# Shaping a minibinder for an AraC effector-binding domain

A tryptophan on one of the target's helices marks this binding site, with other aromatic rings, prolines and charged side chains around it. The target is an AraC effector-binding domain-containing protein from Paenibacillus, and the binder is a helical minibinder of 77 residues.

Target sequence: MNETMTHMPSTVLTGVSIRTSNLRESGPEAQIPLLWERYFAGGLQQQPGLKNPHVLYALYTDYESDVNGDYTLLLGHEVEPRLAGETSLNTAATATTPDAAYIKFTSKRGPVQRVVPELWQDIWAYFQNSDAERAYTGDFERYDLRGFDPADAVVDIFVAVKEKH

Starting binder: MKSFEERFKELREEAKKAETFEEVLDIIDKGIEVLLDDDFEASEEEFEELADFLKRKHQLPFNPLFYLAMYKAKRRQ

Here is the predicted structure of the unmutated complex.
Amino acid sequence: MNETMTHMPSTVLTGVSIRTSNLRESGPEAQIPLLWERYFAGGLQQQPGLKNPHVLYALYTDYESDVNGDYTLLLGHEVEPRLAGETSLNTAATATTPDAAYIKFTSKRGPVQRVVPELWQDIWAYFQNSDAERAYTGDFERYDLRGFDPADAVVDIFVAVKEKH
Amino acid sequence: MKSFEERFKELREEAKKAETFEEVLDIIDKGIEVLLDDDFEASEEEFEELADFLKRKHQLPFNPLFYLAMYKAKRRQ
Repeated sequence: MNETMTHMPSTVLTGVSIRTSNLRESGPEAQIPLLWERYFAGGLQQQPGLKNPHVLYALYTDYESDVNGDYTLLLGHEVEPRLAGETSLNTAATATTPDAAYIKFTSKRGPVQRVVPELWQDIWAYFQNSDAERAYTGDFERYDLRGFDPADAVVDIFVAVKEKH
Repeated sequence: MKSFEERFKELREEAKKAETFEEVLDIIDKGIEVLLDDDFEASEEEFEELADFLKRKHQLPFNPLFYLAMYKAKRRQ
């Protein structure tokens, strides 16, 4: 795991989204796997008007409280702000990443089913042992789809943090 | 040599014995390998059952099934 503090401007995303909770996702009515299937089946990467269409975002936002409450997950791509809501996809949703300070965490290279869960576990351990505080304003996974191989990937996770003075 | 049914039967036995996060990830990796080595569509339900068991038993903070979607998408390319 590598981590770097960075400031990121807001990014407007269009894609597919759900409202869920970790409690719901632990049970038989889990929705996140279905959202990923909708993303791929919908051809969202090929829709017109995207900026940087090779970059996929999995944005966790609209937290009710912390990870224990409801949140929104959006899978999507950057779009010009003035084109938000003009996509041709019937199920398109729009969300915006926070203009905030983040810690950027980069996974090891390997299968996504290994390196992404390992990265989240390391992130949780990091915040247990750090002065940094999560802001819970919006966090995202970032995938580079150019030549993407789920068996051999590197993924970035950006976690919003409270700024200190 | 082994059928996907036999390979998943072995993985389910490993899953009952698994105690660490690393062991769980190893089992998930092996399950994905079985899907990729054999008839993905015919064996997908076996992986889904394995993943559900692991998620409940170990209270995983993630669902292995959403990685399956990435592999399905890659196969279509």

All structures and outcomes here are computed, and none has been measured. Mutations are always in the binder. Each mutant is built on and compared with the reference, the best design so far.

## The central helices and nearby loop

What happens with leucine 25 to tyrosine, leucine 65 to methionine and tyrosine 67 to asparagine?

Prediction: Computed binding goes down sharply, and the binder cannot be placed reliably. In the reference, Tyr67 lies against target Val112, Gln113, Val116 and Pro117. Small, polar asparagine probably covers this patch poorly, though the other mutations may contribute.

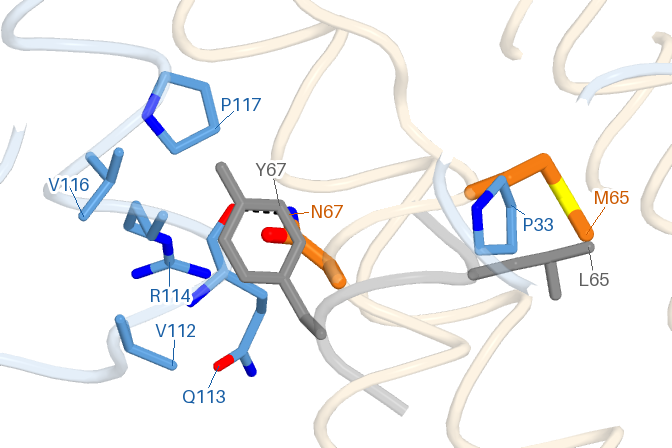
Tyrosine 67 to asparagine and leucine 65 to methionine near target Pro33 and Val116, with old side chains gray, new ones orange and target residues blue. Here and below, any dashes link polar atoms that lie close in one sampled model; the text follows the consensus of the predictions, so the two can differ.

How do aspartate 26 to glutamate and aspartate 29 to asparagine, both in helix 2, fare?

Prediction: Predicted affinity falls. Binder Glu26 keeps its salt bridge to target Arg114. Asn29 still hydrogen-bonds to target Gln113 but loses its own bridge to Arg114, so the missing charge is the likelier cause.

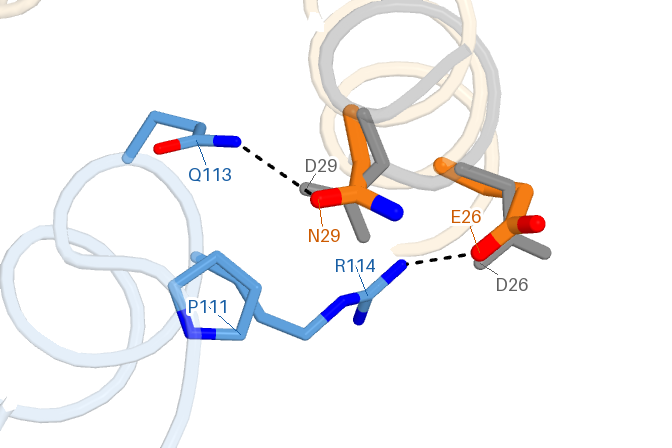
Aspartate 29 to asparagine and aspartate 26 to glutamate beside target Gln113 and Arg114.

What about aspartate 26 to glutamine, phenylalanine 62 to glutamine and tyrosine 71 to methionine?

Prediction: This mutant is predicted to bind far more weakly, with no dependable bound arrangement. The original residues respectively pair with target Arg114, touch Pro117, and hydrogen-bond to Gln113 and the Pro150 backbone. Removing a charge and both rings probably undermines several supports at once.

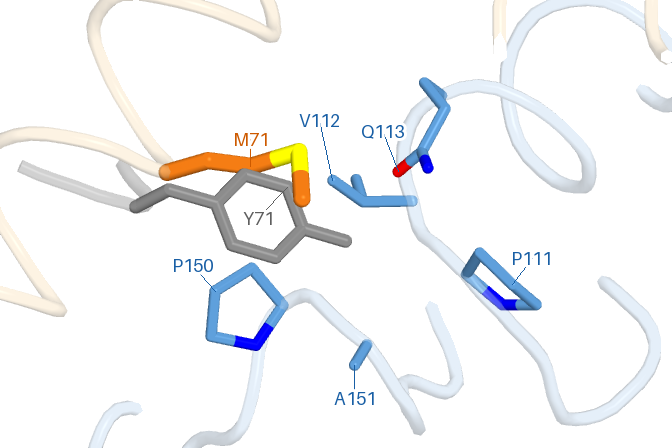
Tyrosine 71 to methionine near target Gln113, Pro150 and Ala151.

What follows from proline 61 to serine, tyrosine 67 to phenylalanine and tyrosine 71 to phenylalanine?

Prediction: Predicted binding is reduced. In the binder's loop, Ser61 lets go of target Trp124. On helix 4, Phe67 no longer reaches target Val116, while Phe71 keeps its packing but loses the hydrogen bonds. The hydroxyls may matter, although neither is tested alone.

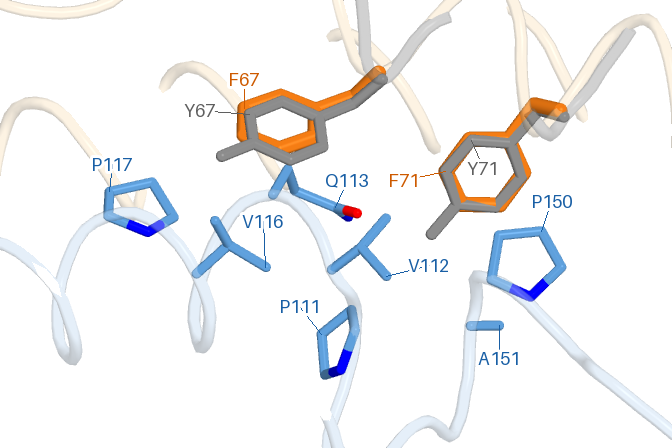
Tyrosines 67 and 71 to phenylalanine near target Gln113, Val116 and Pro150.

## The rim of the site

What does alanine 73 to tyrosine do, late in helix 4?

Prediction: Computed binding goes up, and this mutant becomes the reference. Alanine touches only target Phe40, whereas tyrosine also reaches Leu145 and hydrogen-bonds to Gln45. A large ring with a polar tip seems to suit this partly hydrophobic edge.

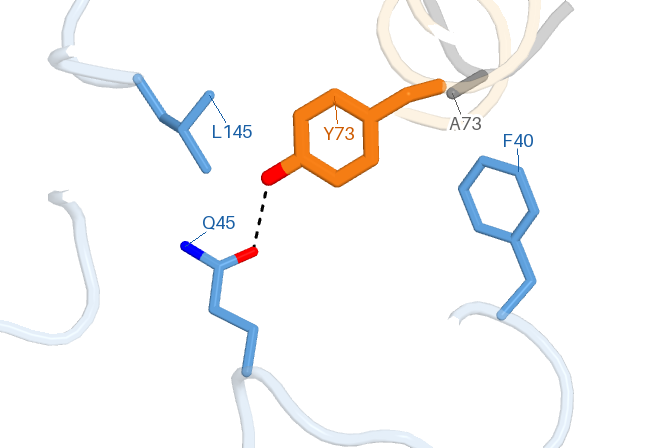
Alanine 73 to tyrosine with target Phe40, Gln45 and Leu145.

How does proline 61 to asparagine fare?

Prediction: The mutation is computed to be unfavorable. Asparagine still touches target Trp124, but binder Lys55 loses packing against target Glu25 and Ser26, and binder Tyr73 leaves target Leu145. Replacing a rigid proline may shift how this binder sits.

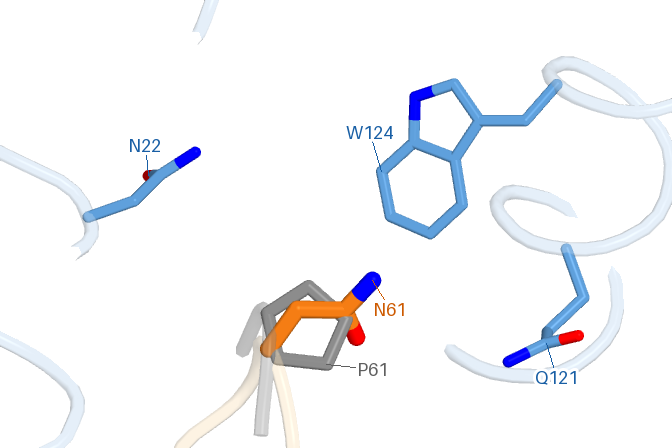
Proline 61 to asparagine near target Asn22, Gln121 and Trp124.

What about aspartate 52 to asparagine, in helix 3?

Prediction: Predicted binding is essentially unchanged, so the reference stays. Neither side chain makes lasting contact with the target here, which may be why the charge matters little.

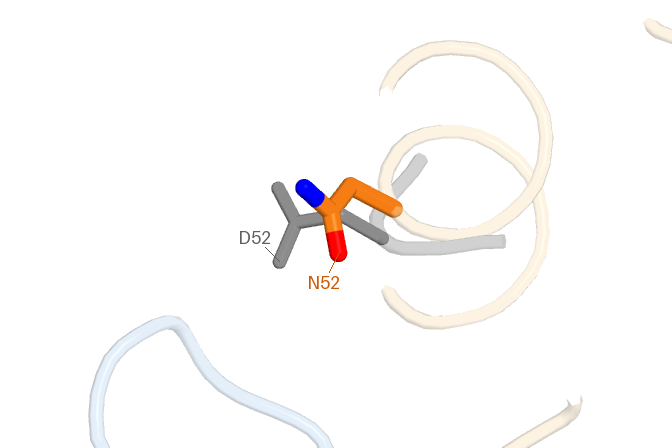
Aspartate 52 to asparagine, with no target residue near enough to draw.

## The pocket by target Trp36 and the neighboring helix

What happens with lysine 55 to serine and phenylalanine 66 to arginine?

Prediction: Predicted affinity rises, and both mutations enter the reference. Like phenylalanine, binder Arg66 on helix 4 rests against target Ile32 and Trp36. Its tip adds a salt bridge to target Glu141 and hydrogen bonds to Tyr60 and Tyr143, suggesting a pocket with hydrophobic walls and a polar end. Binder Ser55 bonds to the backbone of target Ser26 instead of Glu25 and may share the credit.

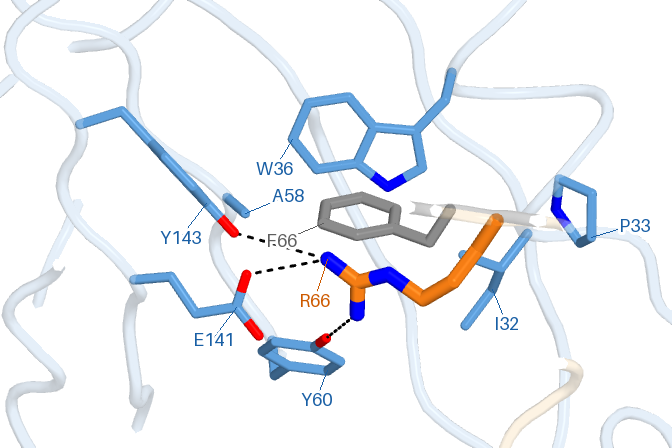
Phenylalanine 66 to arginine among target Trp36, Tyr60, Glu141 and Tyr143.

What results from glutamate 22 to phenylalanine with tyrosine 67 to glutamine?

Prediction: Predicted binding is greatly reduced, and the binder's placement becomes uncertain. Phenylalanine cannot keep the salt bridge from binder Glu22 to target Arg114, though it removes a like charge near target Glu118. Glutamine probably replaces the ring's packing on target Val112 and Val116 poorly.

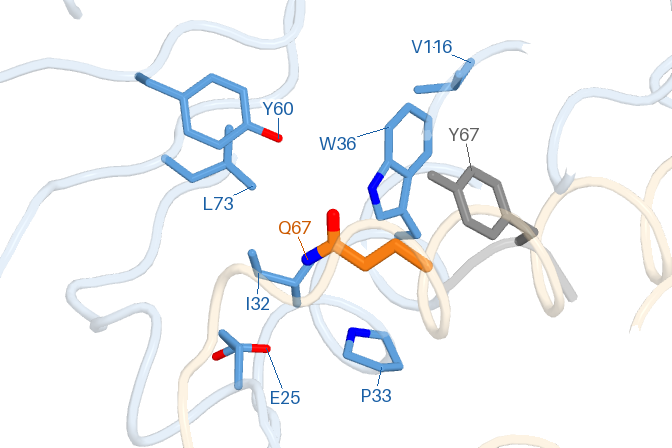
Tyrosine 67 to glutamine, overlaid on the earlier design's pose, with target Trp36, Tyr60 and Val116.

How do phenylalanine 21 to leucine, tyrosine 67 to arginine and methionine 70 to leucine fare?

Prediction: Computed binding goes down steeply, with no trustworthy complex. In the reference, Phe21 touches target Pro117 and Gln121, and Met70 nestles among target residues including Trp36, Tyr143 and Phe148. Branched leucine may fit there less well, while Arg67 would bring charge to a largely hydrophobic patch.

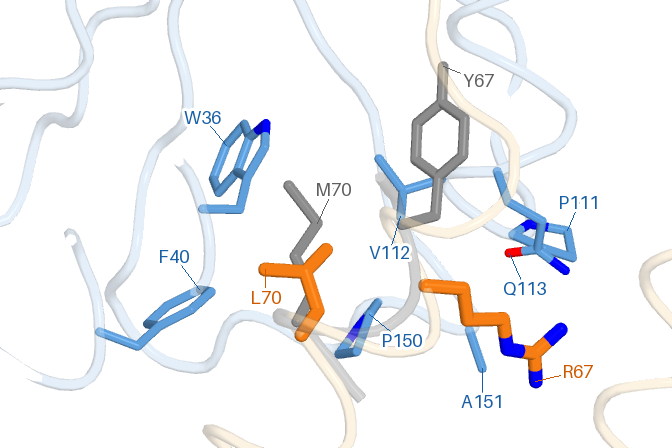
Methionine 70 to leucine and tyrosine 67 to arginine near target Trp36, Phe40 and Val112.

What does isoleucine 32 to valine do in the binder's helix 2?

Prediction: Predicted affinity stays about level, and isoleucine is retained. Both residues touch target Gln113, so the extra carbon appears dispensable.

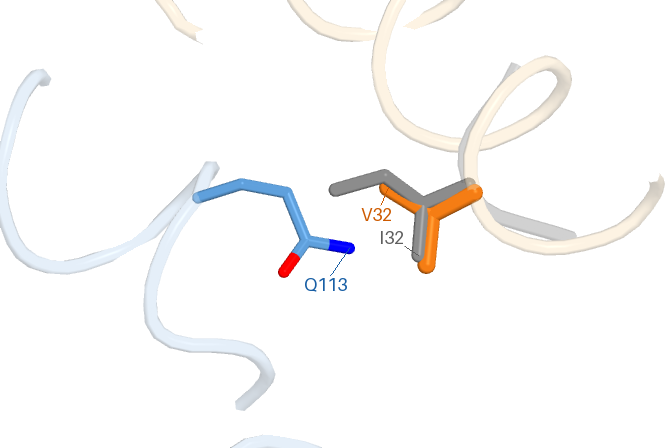
Binder isoleucine 32 to valine beside target Gln113.

What about serine 55 to asparagine, arginine 66 to lysine and tyrosine 71 to phenylalanine?

Prediction: This mutant is predicted to bind more weakly. Binder Lys66 keeps the bridge to target Glu141 but not the bonds to Tyr60 and Tyr143, and binder Phe71 loses those to target Gln113 and Pro150. Asn55 still bonds to the target backbone, so the other mutations are likelier causes.

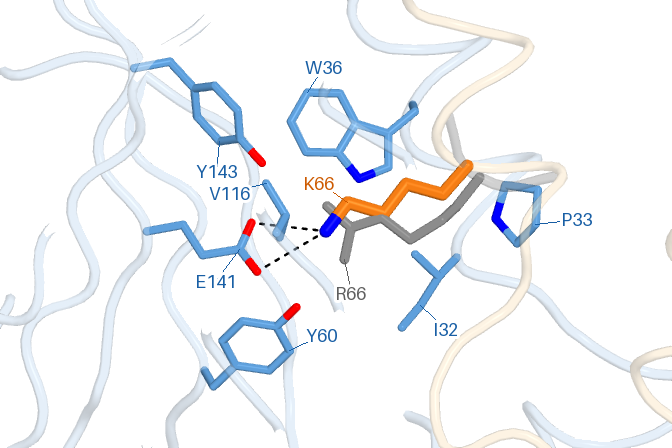
Arginine 66 to lysine among target Tyr60, Glu141 and Tyr143.

And what of isoleucine 32 to tryptophan?

Prediction: Predicted affinity falls. Tryptophan still touches target Gln113, but binder Asp29 loses its hydrogen bond to that residue. Since valine is tolerated, excess bulk is a plausible explanation.

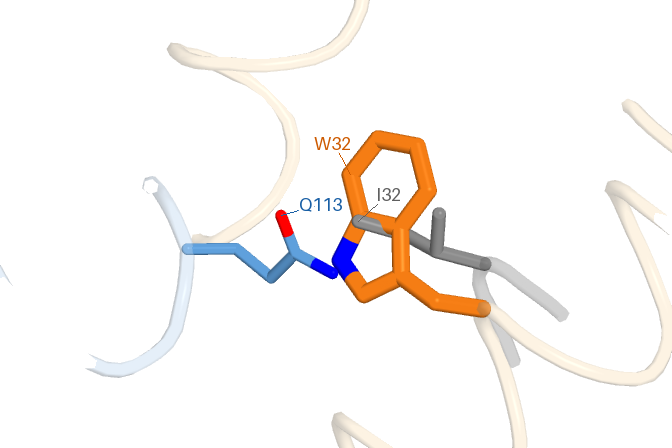
Binder isoleucine 32 to tryptophan beside target Gln113.

## The binder's loop and its flanks

What happens when aspartate 52 to asparagine, proline 61 to asparagine and leucine 65 to serine come together?

Prediction: Predicted binding is improved, and all three join the reference. Binder Asn52 touches target Gly27 as well as Pro28. Asn61 trades contact with target Trp124 for a backbone hydrogen bond to Ser26, and Ser65 stays against target Pro33. Singly, in an earlier reference, the first mutation is neutral and the second unfavorable, so the gain may depend on Ser65, the combination or the intervening mutations.

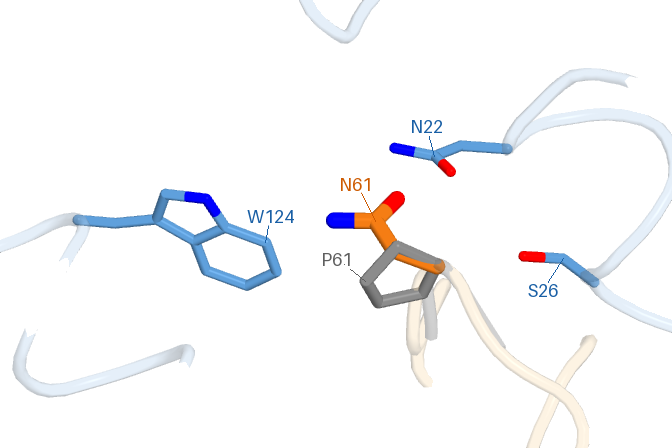
Proline 61 to asparagine with target Asn22, Ser26 and Trp124.

How do asparagine 61 to phenylalanine and arginine 66 to tyrosine fare?

Prediction: The pair is computed to be unfavorable. Binder Phe61 gains packing against target Pro117, Trp120 and Trp124 but loses the bond to Ser26. Binder Tyr66 lacks arginine's links to target Tyr60, Glu141 and Tyr143. Extra hydrophobic contact apparently fails to repay the polar losses.

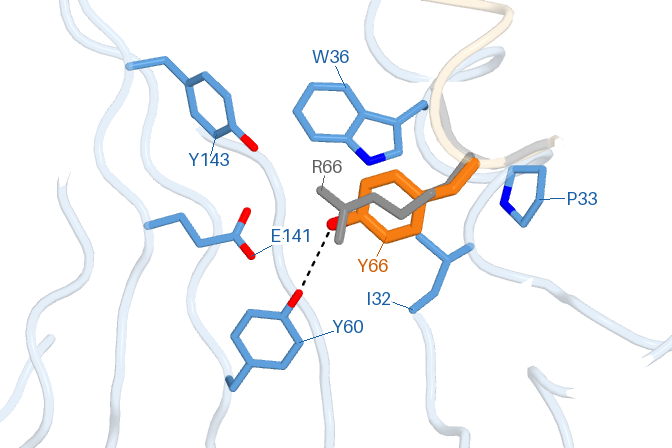
Arginine 66 to tyrosine among target Trp36, Tyr60, Glu141 and Tyr143.

What follows from phenylalanine 62 to isoleucine, tyrosine 67 to histidine and alanine 69 to tryptophan?

Prediction: Predicted affinity falls a long way. Binder Ile62 leaves target Pro117, and His67 reaches neither target Val116 nor Pro117. Binder Trp69 adds contact with target Glu37, but the loop's Asn61 detaches. Uncovering the hydrophobic patch probably contributes, and the bulky tryptophan may also displace the binder.

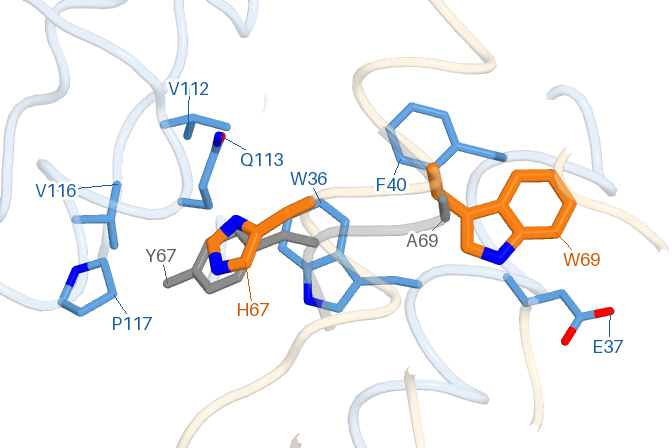
Tyrosine 67 to histidine and alanine 69 to tryptophan near target Trp36, Glu37, Val116 and Pro117.

What does asparagine 63 to leucine do in the loop?

Prediction: Computed binding goes down. Asparagine hydrogen-bonds to the backbone of target Gly27, and its own backbone bonds to that of target Glu25. Leucine touches target Ala30 and Pro33 but makes neither bond, suggesting that this target loop prefers a polar partner.

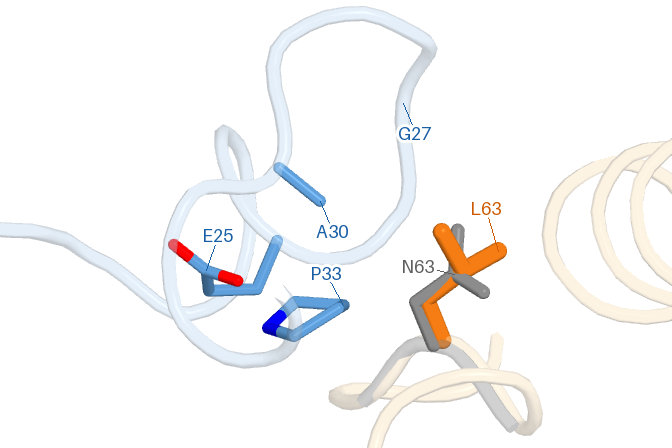
Asparagine 63 to leucine near target Glu25, Gly27, Ala30 and Pro33.

## The whole interface

The best design carries aspartate 52 to asparagine, lysine 55 to serine, proline 61 to asparagine, leucine 65 to serine, phenylalanine 66 to arginine and alanine 73 to tyrosine. It is predicted to bind far more tightly than the start, and its interface is modelled with confidence.

Final binder: MKSFEERFKELREEAKKAETFEEVLDIIDKGIEVLLDDDFEASEEEFEELANFLSRKHQLNFNPSRYLAMYKYKRRQ

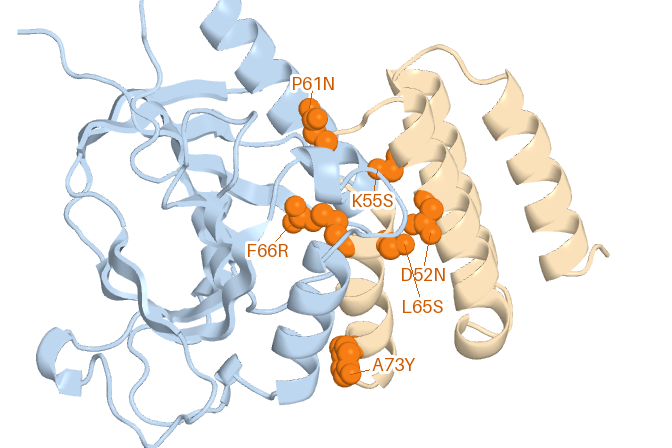
The final complex, with the target pale blue, the binder pale orange and side chains that differ from the start as orange spheres.

The predictions favor an interface carried by binder helix 4. Arg66 supplies both charge and hydrogen bonds to the pocket holding target Glu141. Tyr67 covers the patch around target Val116, Met70 fits among the target's aromatic rings, Tyr71 bonds to target Gln113 and Pro150, and Tyr73 lies against target Phe40.

Around that core, they favor acidic residues on binder helix 2 facing target Arg114, a modest aliphatic side chain at binder position 32, and compact polar residues at binder positions 55, 61 and 63 along target Glu25 to Gly27.

The predictions argue against tryptophan at binder position 32, leucine at 63, and giving up hydrogen bonds at 66 or 71. Every mutant replacing binder Tyr67 also has weaker predicted binding, though each carries other mutations, so keeping that tyrosine is the cautious choice.